# Nanobody binding to a BrnT family toxin

The target, a BrnT family toxin: MDFLKLSGFEWDEGNLKKILERIDPHIVEMAFLGEPWVALSQKFSKGEPRWFLINQVENRHVFVVFTIRGNKIRVVSARRMHSKEVKHYEKEFKKKEKTD

The starting nanobody, numbered sequentially along its chain: QVKLEESGGGLVQAGRSLRLSCAASEHTSSILTAGWFRQAPGKERESVAVISLSTGRTSYADSVKGRFTISRDNAKKTLYLQMNSLKPEDTAVYYCAARYLGQSLNQSWGQGTQVTVSS

A model of the two together, with the target as the first chain:
């Protein structure tokens, strides 16, 4: 797959097909630019560090779980957020950014 | 650390064009995505145009589709925004930004360049 060899993102058979069922990988990549909320996830960290990322792309909130491997980002999970999830994020996580 | 420097802003009449440039210093192949944002007085900074450096795919704000074009010159390590058919509503400080991987996931912003569109 030509896409996998030209990216600072790591895409392969292990993550790409599942991500494509939910969201365009290019939308996921674009979510990393701008002013995303990014935090380390204890819940999703299983033997390697994993982070959450939330941002808007084309007026829709995107939720991404990722890890860093070498000089590349590996997306573990990604999807669009439902409106109730967006409200919860704004209430709970944006307030916690002040304490961190 | 990636340092970004914008140029090409100025005062221009509506209907005319400008081309913004963003030069990257200490650029490596670790830059993931790059783009242009703008902030008008009293408003929050908004995305204008974004490009994936791996695929060249682009995304634009609805308000600029068909008028603005983001592009890059890898040899010059430069990102461009061609702004055609400018409107007074495009008046803003324009920033370039790049997401890159160093010791951690980092992002750099340029200092901003003013674009003022008179009617």

All structures and binding effects described here are computed, not measured.

## Loop contacts across the toxin surface

Mutant 1 combines T33V in the binder's CDR1 with L101V and G102R in CDR3. T33 rests against target E29, L101 meets target I68, N71 and K72, and G102 has no stable partner. The modelled interaction gets much stronger, and this mutant becomes the reference, the design that later mutants build on and are compared with. V33 adds target L33, V101 lies against target N71 and I73, and R102 only grazes N71. Replacing a hydroxyl with a methyl beside a leucine plausibly helps, but no mutation is tested alone.

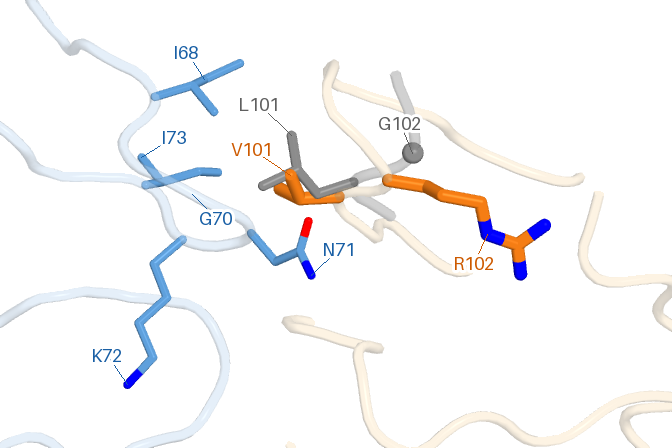
L101V and G102R near target I68, N71, K72 and I73, with old side chains gray, new ones orange and target residues blue. In every panel, a dashed line is a polar contact in that particular model; the description keeps to bonds found in a majority of the models.

Mutant 2 makes L105V in CDR3, where the leucine contacts target F32, F66 and I73. The result is a much weaker modelled interaction. Valine touches only target I68, although binder R99 picks up target P36. The shorter side chain probably cannot reach across the hydrophobic patch.

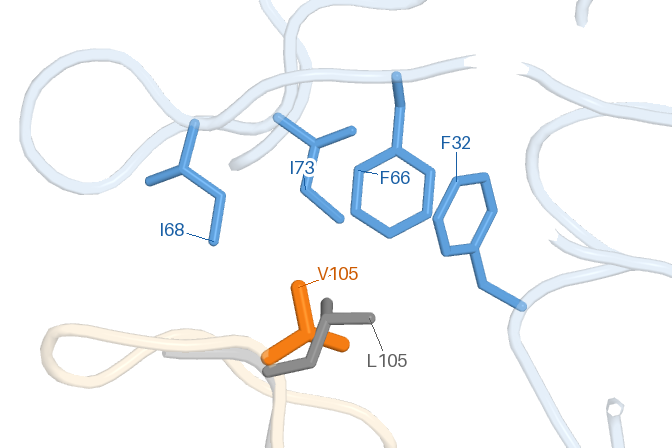
L105V with target F32, F66, I68 and I73.

Mutant 3 carries R57Y in CDR2, replacing an arginine that forms a salt bridge with target D24 and leans on H26. The modelled interaction stays about the same, so R57 remains. Tyrosine lies against target H26 and M30, and this packing may offset the lost charge pair.

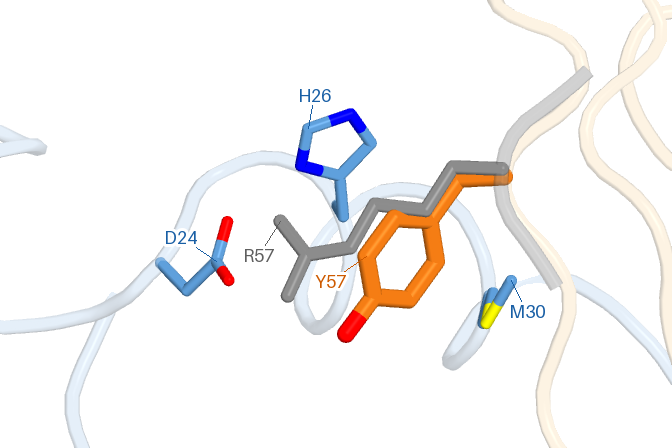
R57Y with target D24, H26 and M30.

## Around target M30 and L33

Mutant 4 introduces A98L at a CDR3 position that just brushes target L33. Modelled strength hardly changes, and the mutation is not kept. Leucine is as marginal a contact as alanine, suggesting that the extra bulk points away from the target. Contacts appear elsewhere, including a backbone hydrogen bond between binder I31 and target G8, without a net benefit.

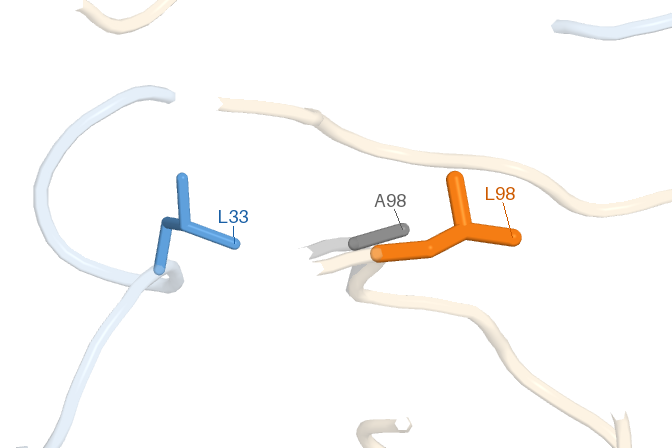
A98L beside target L33.

Mutant 5, S59V, changes a CDR2 serine that sits against target M30 and hydrogen-bonds to E58. The modelled interaction weakens. Valine touches both target residues but has no hydroxyl, so the likely cost is a lost hydrogen bond and a nonpolar group beside a carboxylate.

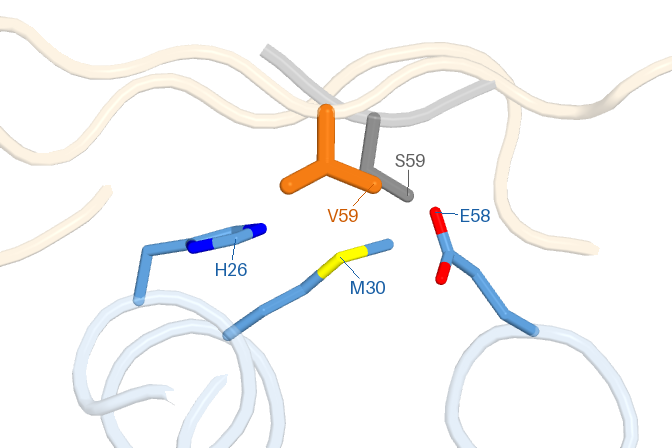
S59V with target H26, M30 and E58.

In mutant 6, V33S replaces the binder valine that contacts target E29 and L33. The modelled interaction becomes far weaker, with no reliable binding pose. Serine probably offers too little nonpolar surface to cover target L33.

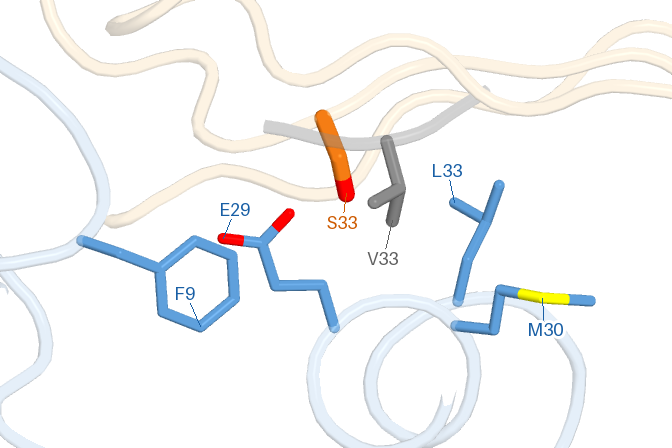
V33S with target F9, E29, M30 and L33.

Mutant 7 combines A97P, A98G and L105I in CDR3. Both alanines skim target L33, while L105 meets target F32, F66 and I73. This set greatly weakens the modelled interaction, and the binder cannot be placed with confidence. Adjacent proline and glycine may disturb the strand leading into CDR3, though their effects cannot be separated from that of L105I.

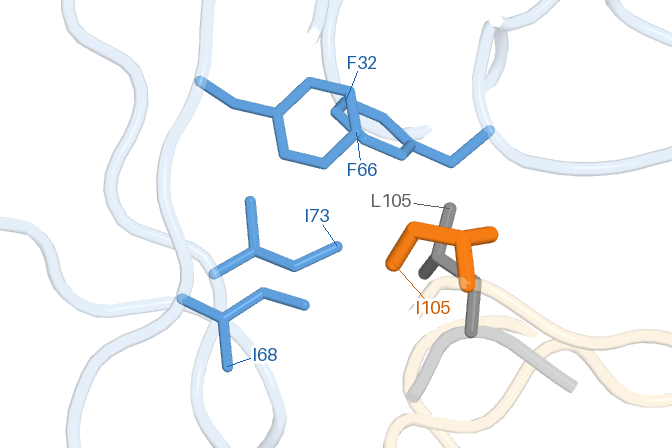
L105I with target F32, F66, I68 and I73.

Mutant 8 joins L32K in CDR1 to T58A and S59Y in CDR2. L32 nestles against target G8, F9 and I73, T58 grazes target M30, and S59 contacts target M30 and E58. The modelled interaction is much weaker, leaving no dependable pose to inspect. A charge at a largely nonpolar site and the loss of the serine's hydrogen bond are both possible causes.

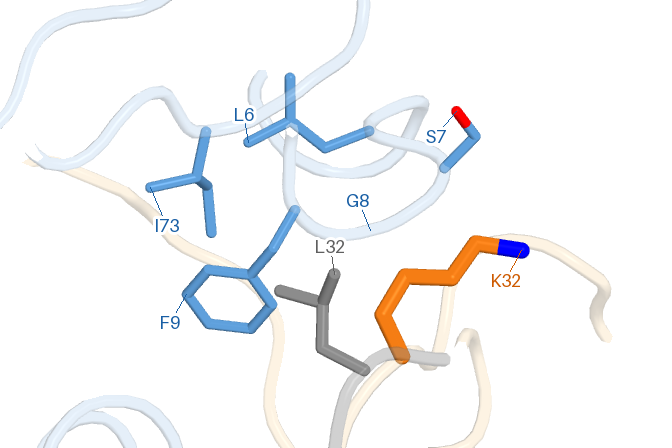
L32K with target G8, F9 and I73.

## Target F32, L33 and their surroundings

Mutant 9 makes R99A in CDR3. The arginine lies against target F32 and hydrogen-bonds to its backbone. The modelled interaction gets stronger, making this the new reference. A99 contacts target L33, and binder Q107 takes over the bond to the F32 backbone, while binder L105 loses target I73. Removing the long side chain may let its neighbours settle closer, with the backbone bond still satisfied.

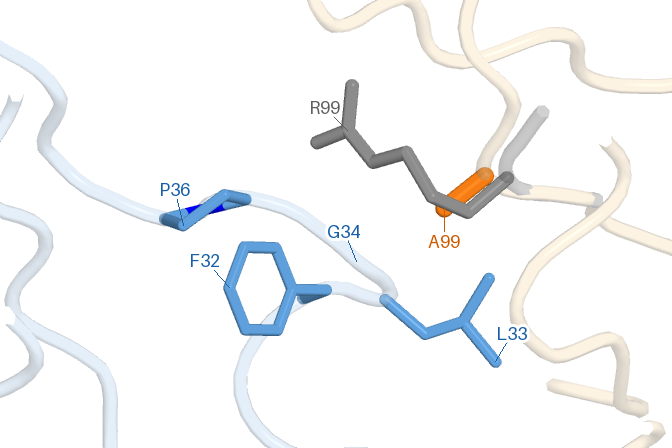
R99A with target F32, L33, G34 and P36.

Mutant 10, V33L, enlarges a binder residue that now touches target E29, F32 and L33. There is little change in the modelled interaction, and valine stays. Leucine keeps those partners and adds target M30, while binder R57 gains a hydrogen bond to target H26. The site seems to accept a slightly larger aliphatic group without rewarding it.

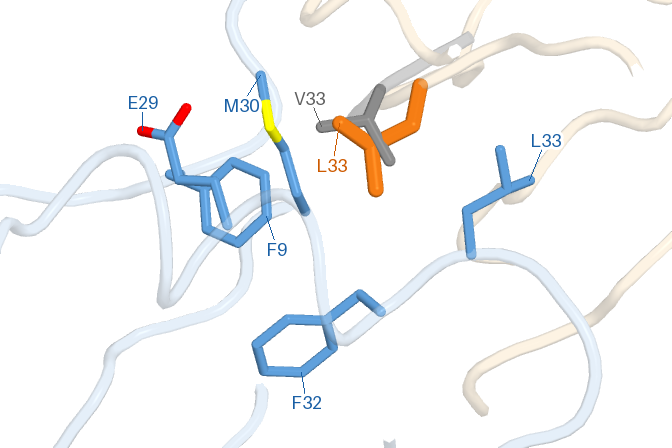
Binder V33L with target E29, M30, F32 and L33.

Mutant 11 carries G35D in CDR1 with G56R and T58S in CDR2. The original contacts are all faint: G35 with target L33, G56 with target F3, and T58 with target H26 and M30. The modelled interaction weakens sharply, and no trustworthy pose emerges. Aspartate may be poorly accommodated beside hydrophobic target L33, and either glycine could matter to the binder's own shape.

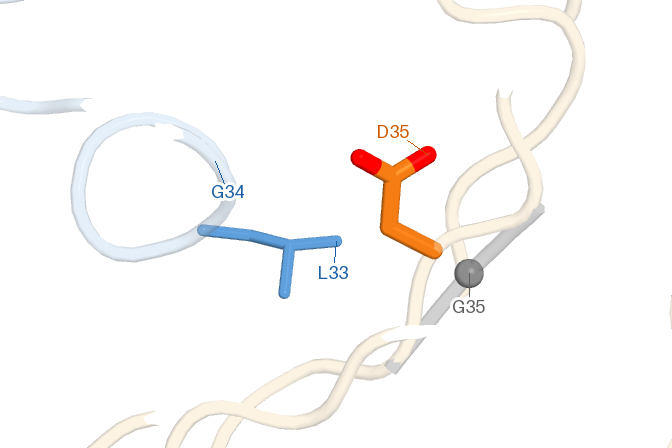
G35D near target L33 and G34, with the mutant laid onto the reference pose.

Mutant 12 places S30Y in CDR1, where serine lightly touches target N71. The modelled interaction holds roughly level, so the reference is unchanged. Tyrosine finds no lasting partner and probably faces solvent. New contacts from binder R57 to target H26 and binder S59 to target E58 bring no evident gain.

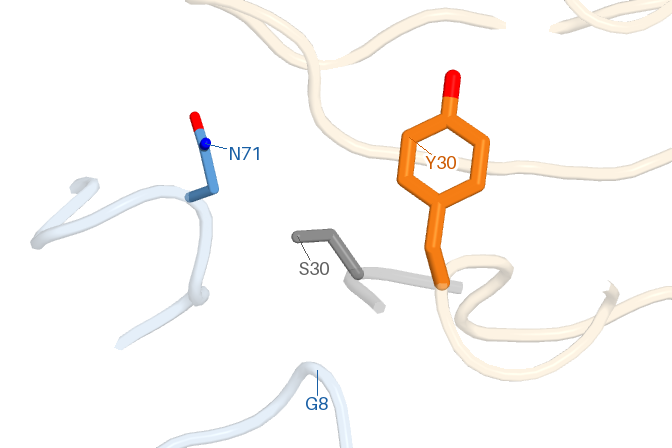
S30Y near target G8 and N71.

Mutant 13 changes all three loops with V33Y, S52T and A97L. V33 contacts target E29, F32 and L33, S52 hydrogen-bonds to target E29, and A97 brushes target L33. A far weaker modelled interaction follows, with the pose uncertain. All three side chains grow around the same patch, so crowding is a reasonable guess.

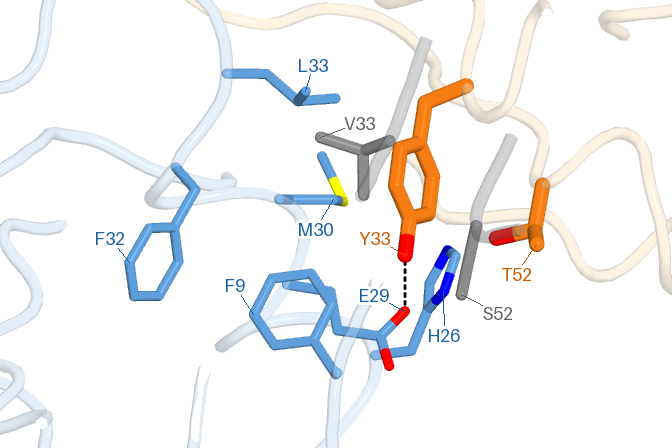
V33Y and S52T with target E29, M30, F32 and L33.

## The toxin's N-terminal segment and central patch

Mutant 14 combines L32N, A97S and L105I. Binder L32 meets target G8, F9 and I73, A97 skims target L33, and L105 rests on target F32. The modelled interaction gets weaker. N32 keeps the leucine's partners and adds a hydrogen bond to the G8 backbone, S97 remains marginal, and I105 adds target F66 and I73. Elsewhere, some contacts form and others vanish, including the salt bridge from binder R45 to target E35. That loss, or the cost of burying polar groups, may outweigh the gains.

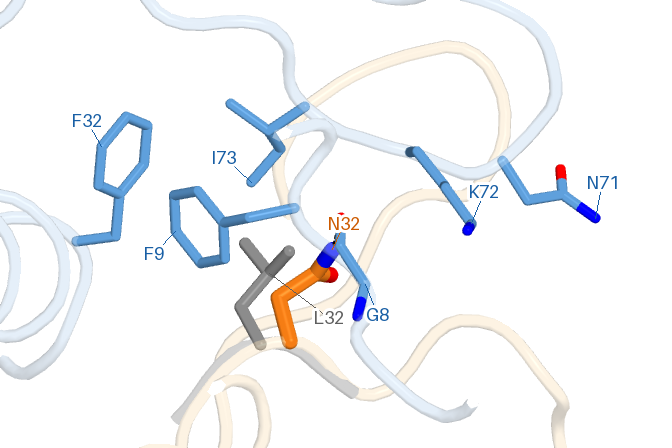
L32N with target G8, F9, F32 and I73.

Mutant 15 brings together T28I and A34M in CDR1 and L53W in CDR2. T28 has no regular partner, A34 grazes target L33, and L53 grazes target L6 and S7. The modelled interaction strengthens, and all three mutations enter the reference. I28 still lacks a partner, M34 remains a faint contact, and W53 only brushes target F3, L6 and S7. Elsewhere, binder S59 gains a hydrogen bond to target H26, A97 contacts target L33 and L105 regains target I73, while S54 loses target S7. The benefit may be indirect, as the mutated residues' own contacts do not explain it.

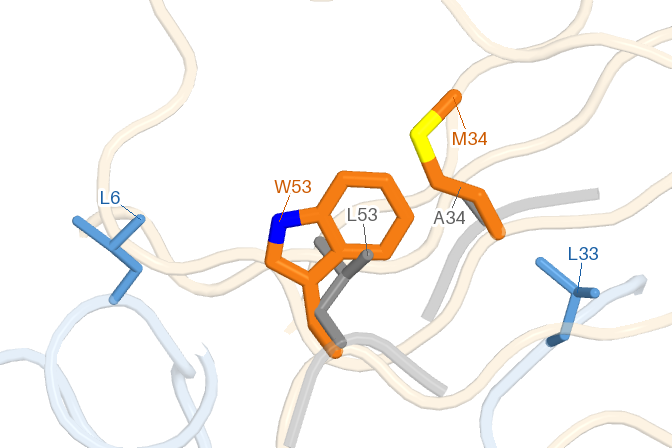
L53W and A34M with target L6 and L33.

## CDR contacts from target D24 to I73

Mutant 16 carries S59V, A98L and R102F. Binder S59 now hydrogen-bonds to target H26 and touches M30, while A98 and R102 just reach target L33 and N71, respectively. The modelled interaction gets much weaker. V59 contacts target M30 and E58 without the hydrogen bond, and L98 and F102 stay peripheral. Among other shifts, CDR3 loses contacts with target F32, P36 and I73. S59V probably contributes, since it is unfavorable alone in an earlier reference, but it may not account for the whole drop.

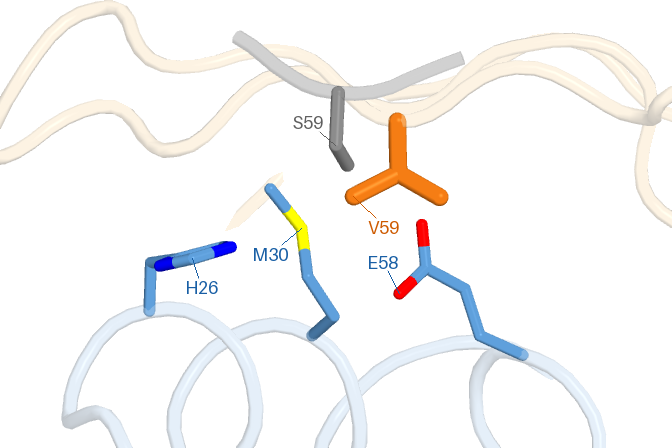
S59V beside target H26, M30 and E58.

Mutant 17 combines I31T, R57H and A99L. Binder I31 shares a backbone hydrogen bond with target G8, R57 pairs with target D24 and touches H26, and A99 sits against target F32 and L33. Here the modelled interaction is far weaker. The pose shifts: T31 has no stable contact, H57 keeps only H26, and L99 retains the alanine's partners. Hydrogen bonds from binder S30 to target N71 and binder S54 to target E29 also disappear. Bulk at position 99 might displace the binder, though the other mutations could equally be responsible.

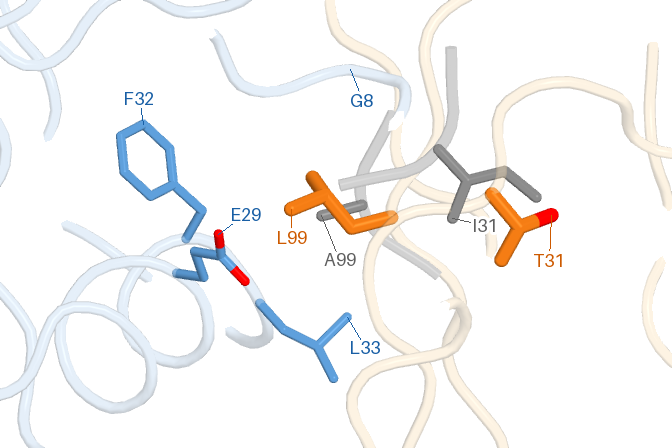
A99L and I31T with target G8, E29, F32 and L33.

Mutant 18 makes L32K, R57V and L105I. Binder L32 contacts target G8, F9, F32 and I73, R57 engages target D24 and H26, and L105 meets target F32 and I73. The modelled interaction weakens greatly, and the binder has no reliable placement. As in mutant 8, lysine at a hydrophobic site is a suspect, and valine at position 57 cannot form the salt bridge.

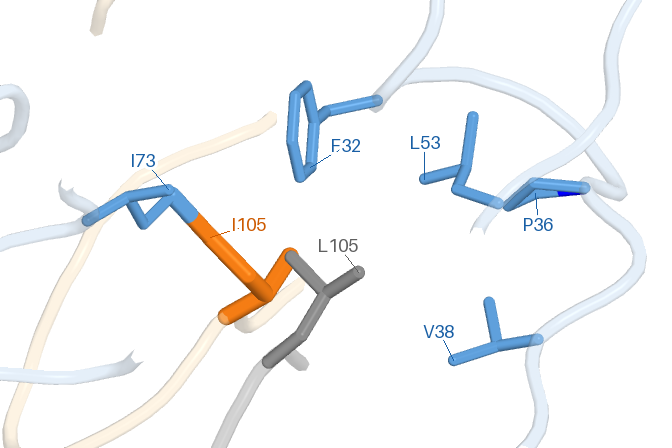
L105I with target F32, P36, V38, L53 and I73.

## The interface as a whole

The best design is mutant 15, which carries T28I, T33V, A34M, L53W, R99A, L101V and G102R. Its modelled interaction is much stronger than that of the starting nanobody, and its interface is predicted with confidence.

Its sequence: QVKLEESGGGLVQAGRSLRLSCAASEHISSILVMGWFRQAPGKERESVAVISWSTGRTSYADSVKGRFTISRDNAKKTLYLQMNSLKPEDTAVYYCAAAYVRQSLNQSWGQGTQVTVSS

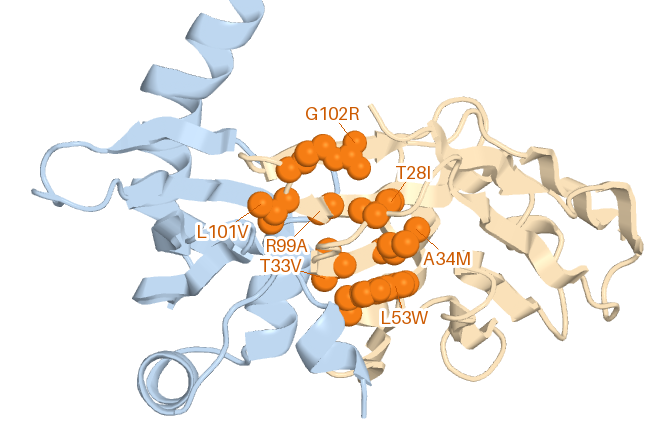
The final complex, with the target pale blue, the binder pale orange and side chains that differ from the start as orange spheres.

The predictions favor well-fitted aliphatic side chains over target F9, F32, L33 and I73. On the binder, this means leucine at 32 and 105, valine or leucine at 33, and alanine rather than arginine at 99. A97 and V101 extend this surface, though neither is tested alone.

Polar contacts surround that core. Binder S52 and S54 hydrogen-bond to target E29, S59 to target H26, S30 to target N71, and the I31 backbone to target G8. Binder R45 and R57 pair with target E35 and D24, respectively, although tyrosine does about as well at 57. Framework F37 and W109 cover target L33 to E35.

The predictions most clearly disfavor serine at binder position 33 and valine at 59 or 105. Evidence from combined mutations, which is less certain, also argues against polar or charged residues at 32 and 35, an aromatic ring at 33, and proline with glycine at the base of CDR3. Added contacts alone do not reliably strengthen predicted binding, which appears to depend more on matching size and polarity to each site.